The target is a bacterial four helix bundle protein.

Target sequence: MKDHKELDVWKNSIDLVTEIYRLSASFPREEVYGLTGQMRRAAVSIPSNIAEGAARNTSKEFVQFLFIALGSAAELETQLIIAERLGFGDNHTETAHRVLAIKQMLNGLIRHYRTKGNANV

Starting minibinder: MTEEQLEEFQRLFRRFRRALRRFRRHQRRGDFSGAAEDGQELVDLEQDMKEVGGDDFSELLIIMIRAFA

Computed backbone of the complex, before any changes:
Amino acid sequence: MKDHKELDVWKNSIDLVTEIYRLSASFPREEVYGLTGQMRRAAVSIPSNIAEGAARNTSKEFVQFLFIALGSAAELETQLIIAERLGFGDNHTETAHRVLAIKQMLNGLIRHYRTKGNANV
Amino acid sequence: MTEEQLEEFQRLFRRFRRALRRFRRHQRRGDFSGAAEDGQELVDLEQDMKEVGGDDFSELLIIMIRAFA
């Protein structure tokens, strides 16, 4: 395990997954394989890639998985905006703030481990 | 919004869609180096779309989604 900050971003991303499942539960049924499914998949990808990266042996590998998590967060952010404009779900402002906070934490970790450049053994 | 703004946003959105397809494909194939590059590109394209769209960002996004639906 790398440090407490890595655990905190993972814990916050798990909470985000829970919120996305709650928010998308009210989406129209025809979105099950559309926006609902896509948002849930993007949300789950965030903590999954954080955990995968933390389990790897090098900072380079960790940073790769952090970029994958960050890409999933950008995908999810776009999907949240689409959902809001279509009138799907609720609590969009708070959920968007959760996504932004996670992106900021991921960027901080990426910067830290890229500038250190150290393998973790 | 201007016609130039709409055209530039459309170009960025097409790149975003292509990057997203590659991102998903690389993850499915276990090409994590490629997926990491795609993830960074998605973030950059999202920021570029926000800058081009300004206050119109969310409206432009819906226009693009409906045009490609």
């Amino acid at each position: 395990m790398k440090d407490h900050k890595e655990l905190d971003v993972w814990k916050n991303s798990i909470d985000l997954v829970t919120e996305i499942y709650r928010l998308s539960a009210s989406f129209p049924r025809e979105e099950v394989y559309g926006l609902t499914g896509q948002m849930r998949r993007a949300a789950v990808s965030i903590p999954s890639n954080i955990a995968e990266g933390a389990a790897r042996n090098t900072s380079k590998e960790f940073v790769q998985f952090l970029f994958i998590a960050l890409g999933s967060a950008a995908e999810l952010e776009t999907q949240l905006i689409i959902a809001e404009r279509l009138g799907f779900g609720d609590n969009h402002t708070e959920t968007a703030h959760r996504v932004l906070a996670i992106k900021q934490m991921l960027n901080g970790l990426i910067r830290h481990y890229r500038t250190k450049g150290n393998a973790n053994v | 919004m201007t016609e130039e703004q709409l055209e530039e946003f459309q170009r960025l959105f097409r790149r975003f869609r292509r990057a997203l397809r590659r991102f998903r494909r690389h993850q499915r194939r276990g090409d994590f180096s490629g997926a990491a590059e795609d993830g960074q590109e998605l973030v950059d394209l999202e920021q570029d779309m926000k800058e081009v769209g300004g206050d119109d960002f969310s409206e432009l996004l819906i226009i693009m989604i409906r045009a490609f639906a």

None of these binders was made or assayed, so every structure and every effect on binding is a prediction.

## Candidate 1: p.Phe57Tyr

Phe57, in the binder's third helix, rested against target Ile81. With tyrosine there, predicted affinity increased, and this candidate became the current lead. The ring still met Ile81, while binder Leu61 lost touch with target Ile82. The hydroxyl gained no hydrogen bond to the target, so the contacts do not explain the improvement.

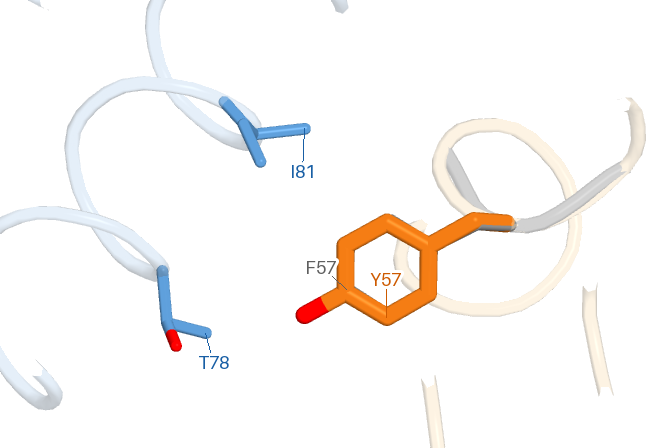
The binder's p.Phe57Tyr mutation beside target Thr78 and Ile81, with the old side chain gray, the new one orange and target residues blue. Here and below, any dashes link polar atoms that lie close in one sampled model; the discussion ignores those that don't recur across predictions.

## Candidate 2: p.Glu59Asp

Also in helix 3, binder Glu59 only grazed target Arg85. Shortening it to aspartate left predicted binding unchanged, and the lead stood. Asp59 formed a salt bridge with Arg85, and binder Ser58 added a backbone hydrogen bond to it. Such pairings may barely repay the cost of shedding water.

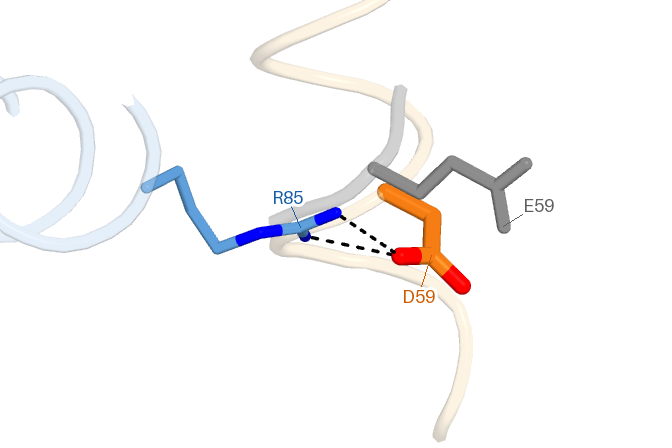
p.Glu59Asp with target Arg85.

## Candidate 3: p.Glu46Phe

Glu46, in binder helix 2, touched target Ala74 and formed a salt bridge with target Lys103, close to the like-charged target Glu77. Predicted affinity decreased sharply with phenylalanine. The ring lay against target Glu77, Thr78 and Ile81, but the Lys103 bridge disappeared, as did the one from binder Lys50 to Glu77. Added nonpolar contact was apparently a poor substitute for polar pairing.

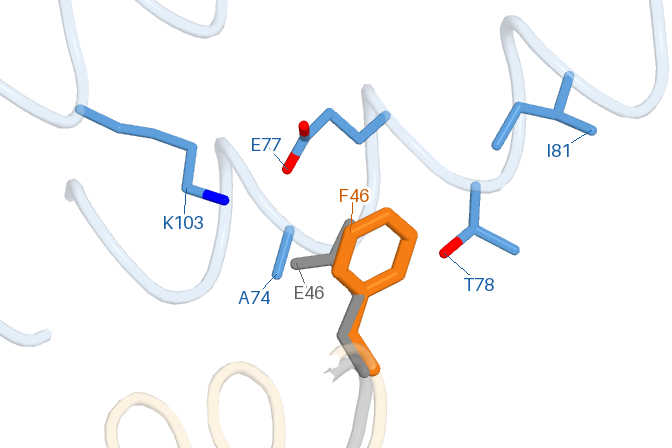
p.Glu46Phe with target Ala74, Glu77, Thr78, Ile81 and Lys103.

## Candidate 4: p.Leu20Tyr

In the binder's first helix, Leu20 leaned on target Glu75. Tyrosine greatly reduced predicted binding. It hydrogen-bonded to Glu75, but binder Arg24 lost its salt bridge to that residue and ended up against target Arg41, a like charge. Binder Phe16 also left target Thr78, and binder Ile62 left target Leu86. The larger ring probably disrupted more than its hydrogen bond could repay.

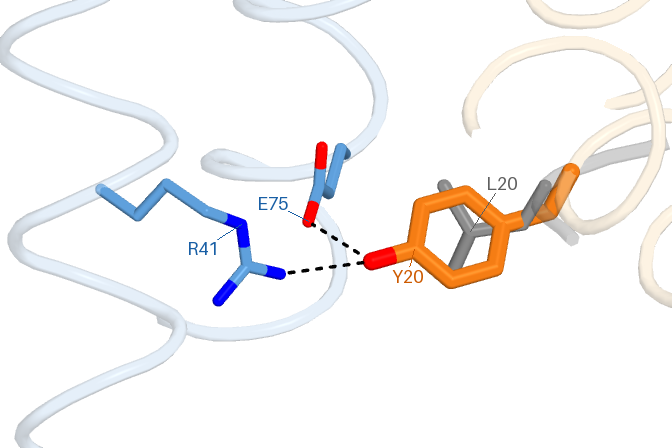
p.Leu20Tyr with target Arg41 and Glu75.

## Candidate 5: p.Glu46Gln and p.Ile62Ala

Binder Glu46 bridged to target Lys103, while Ile62 in helix 3 contacted target Ile82, Arg85 and Leu86. Together the mutations decreased predicted affinity. Gln46 hydrogen-bonded to target Glu77, Thr78, Lys103 and the Ala74 backbone, whereas Ala62 reached only Arg85. Lost hydrophobic contact is a plausible cause, though this pair alone could not separate the effects.

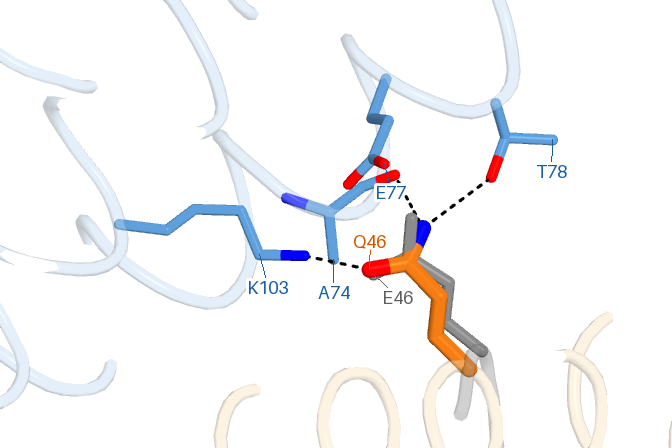
p.Glu46Gln with target Ala74, Glu77, Thr78 and Lys103.

## Candidate 6: p.Ala35Val and p.Leu42Ala

Both positions lie in binder helix 2, where Ala35 met target Ile68 and Leu42 covered target Gly71. Predicted binding was much reduced, and the binder could not be placed reliably on the target. Valine may have crowded Ile68, or alanine may have left a hollow over the glycine, but there were no trustworthy contacts to judge by.

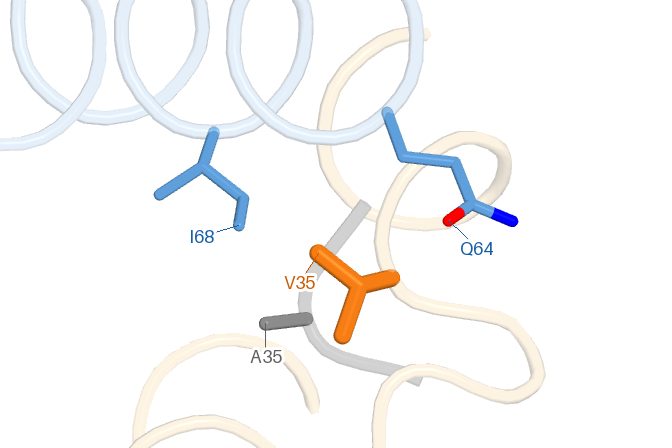
p.Ala35Val with target Gln64 and Ile68.

## Candidate 7: p.Ile62Met

Binder Ile62 lay against target Ile82, Arg85 and Leu86. Methionine made no appreciable difference to predicted affinity and was not kept. It reached the same residues, although binder Ser58 fitted less closely against Arg85. A flexible hydrophobic side chain of similar size seemed able to do the same job.

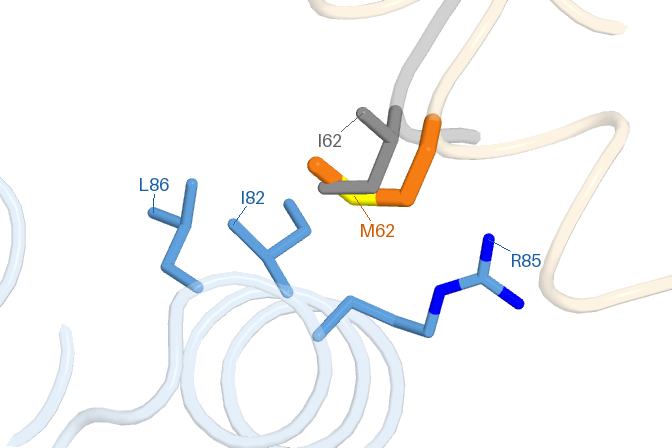
p.Ile62Met with target Ile82, Arg85 and Leu86.

## Candidate 8: p.Leu42Asn and p.Glu46Gln

This candidate replaced the binder's leucine over target Gly71 and its glutamate paired with target Lys103. A large decrease in predicted affinity followed. Gln46 made the same hydrogen bonds as before, but Asn42 had no lasting hold on the target, and binder Phe16 and Ile62 lost target Thr78 and Leu86, respectively. Uncovering Gly71 may have loosened the wider interface.

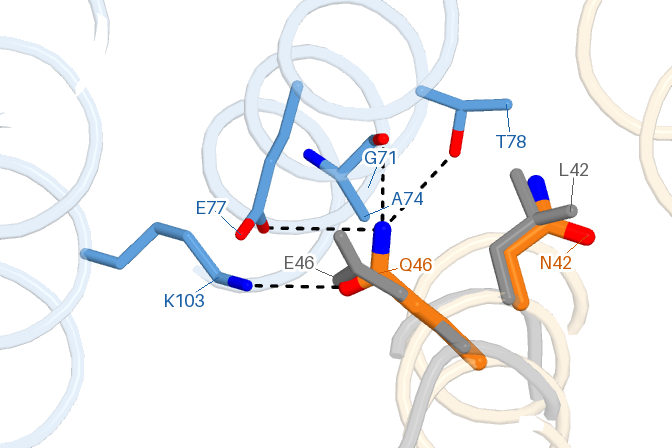
p.Leu42Asn and p.Glu46Gln with target Gly71, Ala74, Glu77, Thr78 and Lys103.

## Candidate 9: p.Gly39Tyr and p.Ser58Tyr

Gly39 in binder helix 2 just brushed target Phe67 and Gly71, and Ser58 in helix 3 hydrogen-bonded to target Arg85. With tyrosine at both, predicted binding was severely reduced and the binding mode became uncertain. Glycine lets helices approach closely, so a ring at 39 may not have fitted, but the change at 58 could also have contributed.

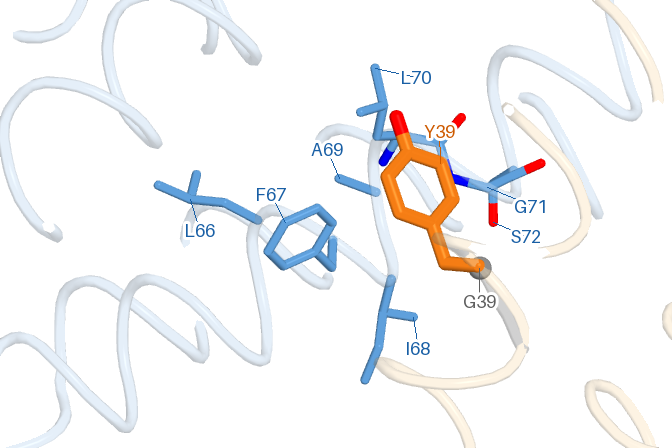
p.Gly39Tyr, overlaid on the earlier design's pose, with the target stretch from Leu66 to Ser72.

## Candidate 10: p.Leu42Tyr

Here the binder's Leu42, over target Gly71, was changed alone. Predicted affinity decreased steeply, and no dependable arrangement of the complex emerged. A glycine leaves a shallow recess on a helix surface, and this one probably suited leucine better than a long, rigid ring with a polar tip.

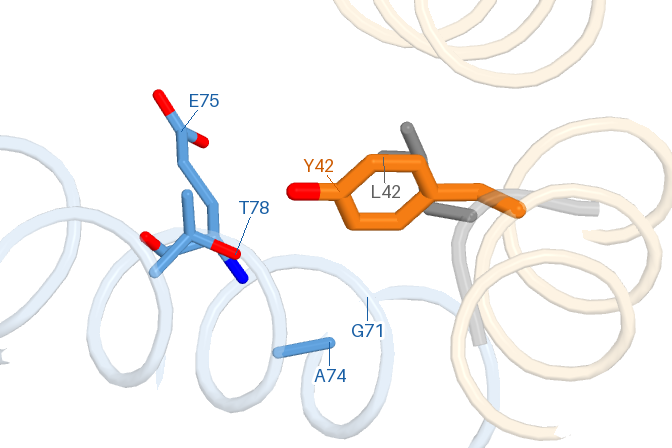
p.Leu42Tyr with target Gly71, Ala74, Glu75 and Thr78.

## Candidate 11: p.Glu59Ala and p.Leu61Ile

In binder helix 3, Glu59 skimmed target Arg85 and Leu61 sat against target Thr78 and Ile81. Predicted binding was reduced. Ala59 made no consistent contact, and Ile61 kept only Ile81, which binder Ile62 now also touched. Binder Phe16 lost Thr78, and Ser58 let go of Arg85, which now had the like-charged binder Arg66 nearby. The helix seems to have resettled less favorably, through either mutation or both.

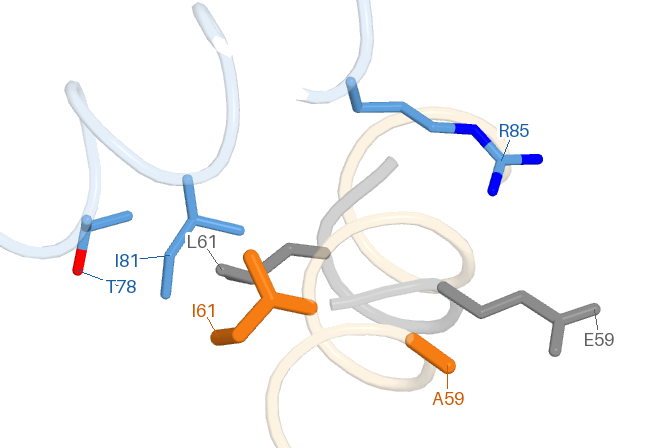
p.Glu59Ala and p.Leu61Ile with target Thr78, Ile81 and Arg85.

## Candidate 12: p.Leu42Asn

Asparagine again replaced binder Leu42 over target Gly71, this time on its own. Predicted affinity decreased greatly. Asn42 scarcely reached the glycine, and the same contacts of binder Phe16 and Ile62 vanished as in candidate 8. This mutation was therefore enough to account for that earlier loss, presumably because a short polar amide cannot replace leucine's hydrophobic cover.

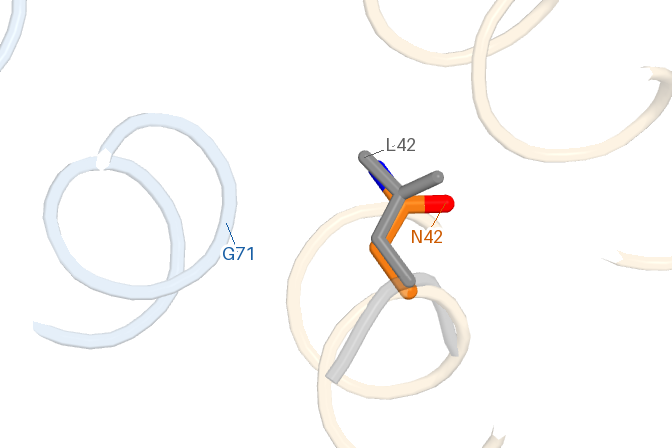
p.Leu42Asn with target Gly71.

## Candidate 13: p.Leu42Gln and p.Ser58Glu

Binder Leu42 covered target Gly71, and Ser58 hydrogen-bonded to target Arg85. The double mutant showed far lower predicted affinity. Gln42 made only glancing contact with target Gly71, Ala74 and Glu75. Glu58, instead of pairing with Arg85, lay against target Ile81 near the like-charged target Glu84. Binder Phe16, Tyr57 and Ile62 also lost contacts. Both poor packing and charge repulsion could have played a part.

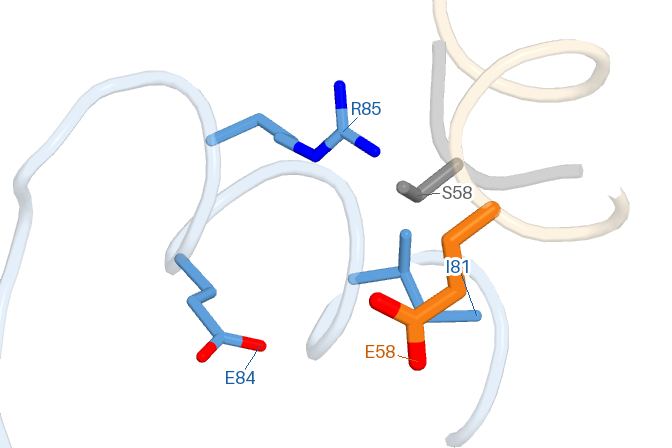
p.Ser58Glu with target Ile81, Glu84 and Arg85.

## Candidate 14: p.Gly39Thr and p.Ile62Val

Binder Gly39 lay just within reach of target Phe67 and Gly71, while Ile62 met target Ile82, Arg85 and Leu86. Predicted binding was heavily reduced, leaving the binder's position in doubt. As in candidate 9, a side chain at 39 may have obstructed the close approach of the helices, though that change was never isolated and valine also removed hydrophobic bulk at 62.

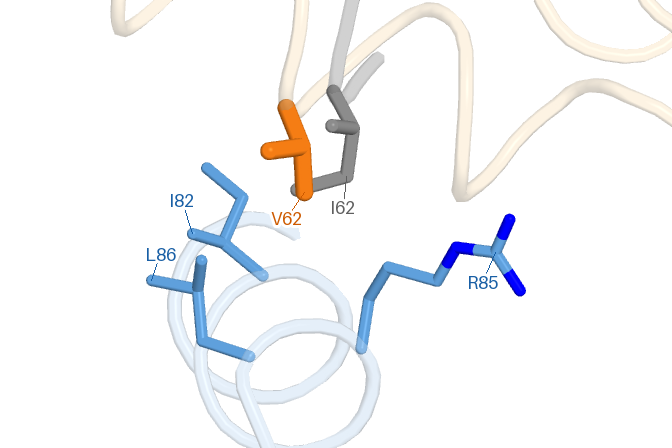
p.Ile62Val with target Ile82, Arg85 and Leu86.

## Candidate 15: p.Glu46Met

Binder Glu46 sat by target Ala74 with its charge paired to target Lys103. Methionine brought a large decrease in predicted affinity. It touched target Ala74 and Glu77 but offered Lys103 no partner, and binder Ile62 lost target Leu86. Since a flexible chain fared as poorly as phenylalanine, missing polarity looked a likelier cause than shape.

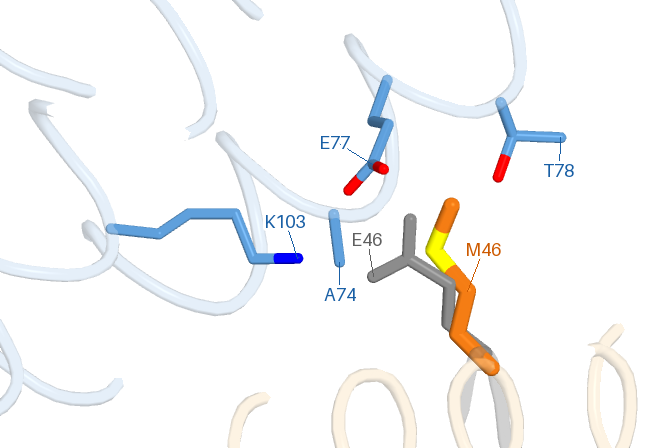
p.Glu46Met with target Ala74, Glu77, Thr78 and Lys103.

## Candidate 16: p.Phe32Thr and p.Ile65Ala

Phe32, early in binder helix 2, contacted target Phe65 and Ile68, and binder Ile65 in helix 3 contacted target Ile82. Predicted binding was improved, so both mutations joined Tyr57 in the current lead. Thr32 met target Gln64 and Phe65, and Ala65 still touched Ile82, although binder Ile62 no longer did. Smaller side chains may have let the binder seat more comfortably, but neither mutation can be credited alone.

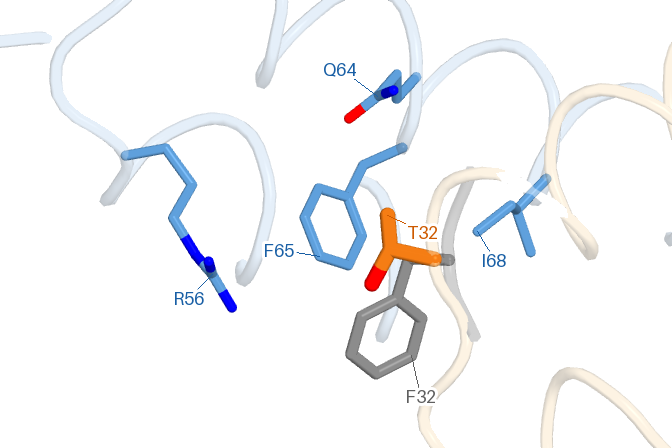
p.Phe32Thr with target Arg56, Gln64, Phe65 and Ile68.

## Candidate 17: p.Thr32Ile

The lead's new Thr32 rested against target Gln64 and Phe65. With isoleucine, predicted affinity held level, and threonine stayed. Ile32 kept both contacts and regained target Ile68, which suggests that neither the hydroxyl nor extra hydrophobic reach mattered much here.

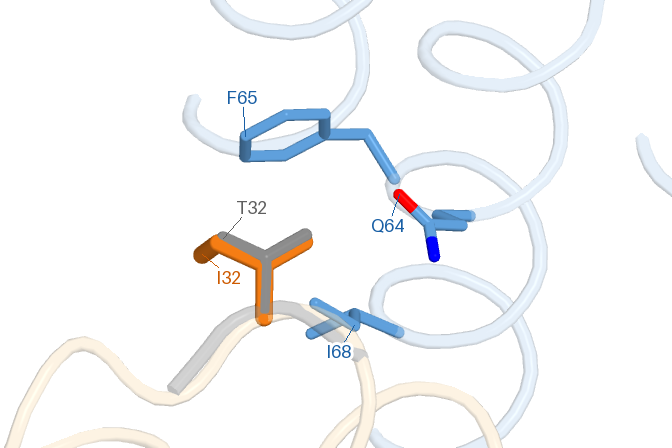
p.Thr32Ile with target Gln64, Phe65 and Ile68.

## Candidate 18: p.Asp44Glu and p.Glu46Gln

In binder helix 2, Asp44 had no regular target partner, while Glu46 bridged to target Lys103. Predicted binding was essentially unchanged, and neither mutation was carried forward. Glu44 likewise stayed out of the interface, and binder Arg24 came near target Arg41. Gln46 again hydrogen-bonded to target Ala74, Glu77, Thr78 and Lys103, apparently making up for the salt bridge. That tolerance pointed to p.Ile62Ala as the likelier liability in candidate 5.

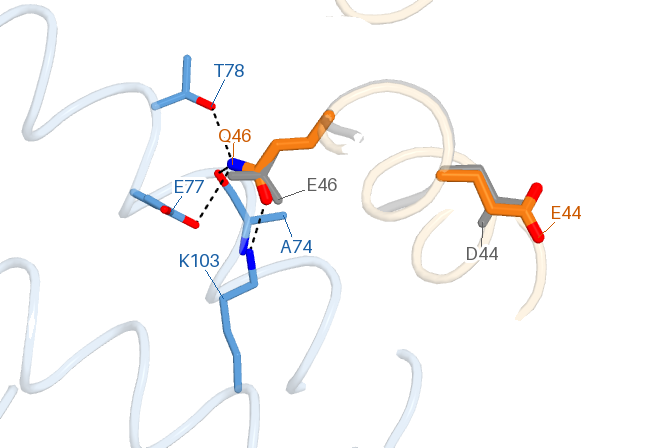
p.Asp44Glu and p.Glu46Gln with target Ala74, Glu77, Thr78 and Lys103.

## Candidate 19: p.Leu42Phe and p.Ala65Pro

Binder Leu42 covered target Gly71, and binder Ala65 touched target Ile82. Predicted affinity decreased substantially. Phe42 spread over target Gly71, Ala74 and Glu75, while Pro65 lost contact with the target. The ring may have been too bulky, and proline, which lacks a backbone amide hydrogen, may have distorted helix 3.

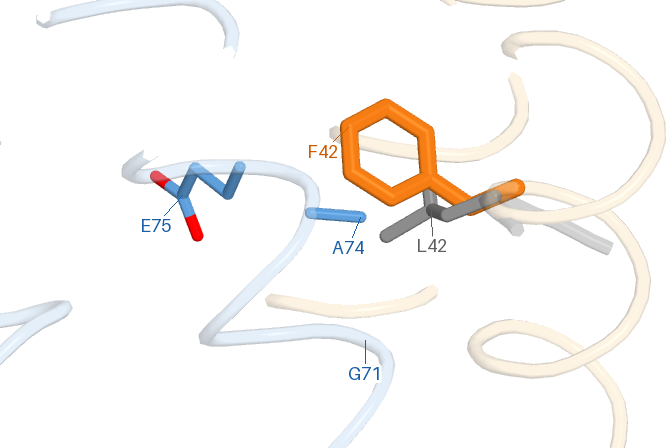
p.Leu42Phe with target Gly71, Ala74 and Glu75.

## What the predictions favor

The best design overall was candidate 16, carrying p.Phe32Thr, p.Phe57Tyr and p.Ile65Ala. Its interface was modelled with confidence, and its predicted binding was greatly improved over the start.

Final sequence: MTEEQLEEFQRLFRRFRRALRRFRRHQRRGDTSGAAEDGQELVDLEQDMKEVGGDDYSELLIIMARAFA

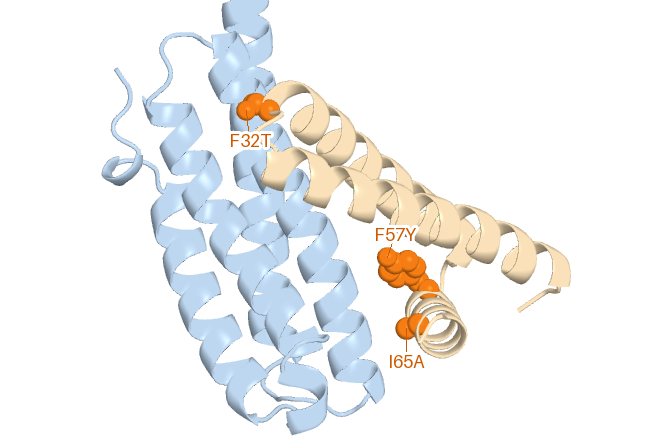
The final complex, with the target pale blue, the binder pale orange and the side chains that differ from the start as orange spheres.

The predictions favored a close fit against the target helix running from Gln64 to Leu86. The clearest requirement was leucine at binder position 42, over target Gly71, since every candidate with a smaller, polar or aromatic replacement fared far worse. Keeping binder Gly39 and Ala35 small also looked prudent, though they were only changed alongside other mutations. Binder position 46 needed a polar partner for target Lys103, with glutamate or apparently glutamine serving, but not phenylalanine or methionine.

In helix 1, leucine was preferred to tyrosine at 20, preserving the salt bridge from binder Arg24 to target Glu75, while binder Phe16 and Phe23 supplied aromatic contacts. In helix 3, the predictions favored Tyr57 against target Ile81 and isoleucine or methionine at 62, and gave no reason to replace Leu61 or the Ser58 that bonded to target Arg85. The smaller Thr32 and Ala65 were favored as a pair, with isoleucine equally acceptable at 32.

The changes to avoid were added bulk where the helices meet closely, hydrophobic residues facing Lys103 and, less certainly, an acid near target Glu84 or proline in helix 3. An extra contact or salt bridge did not by itself raise predicted affinity.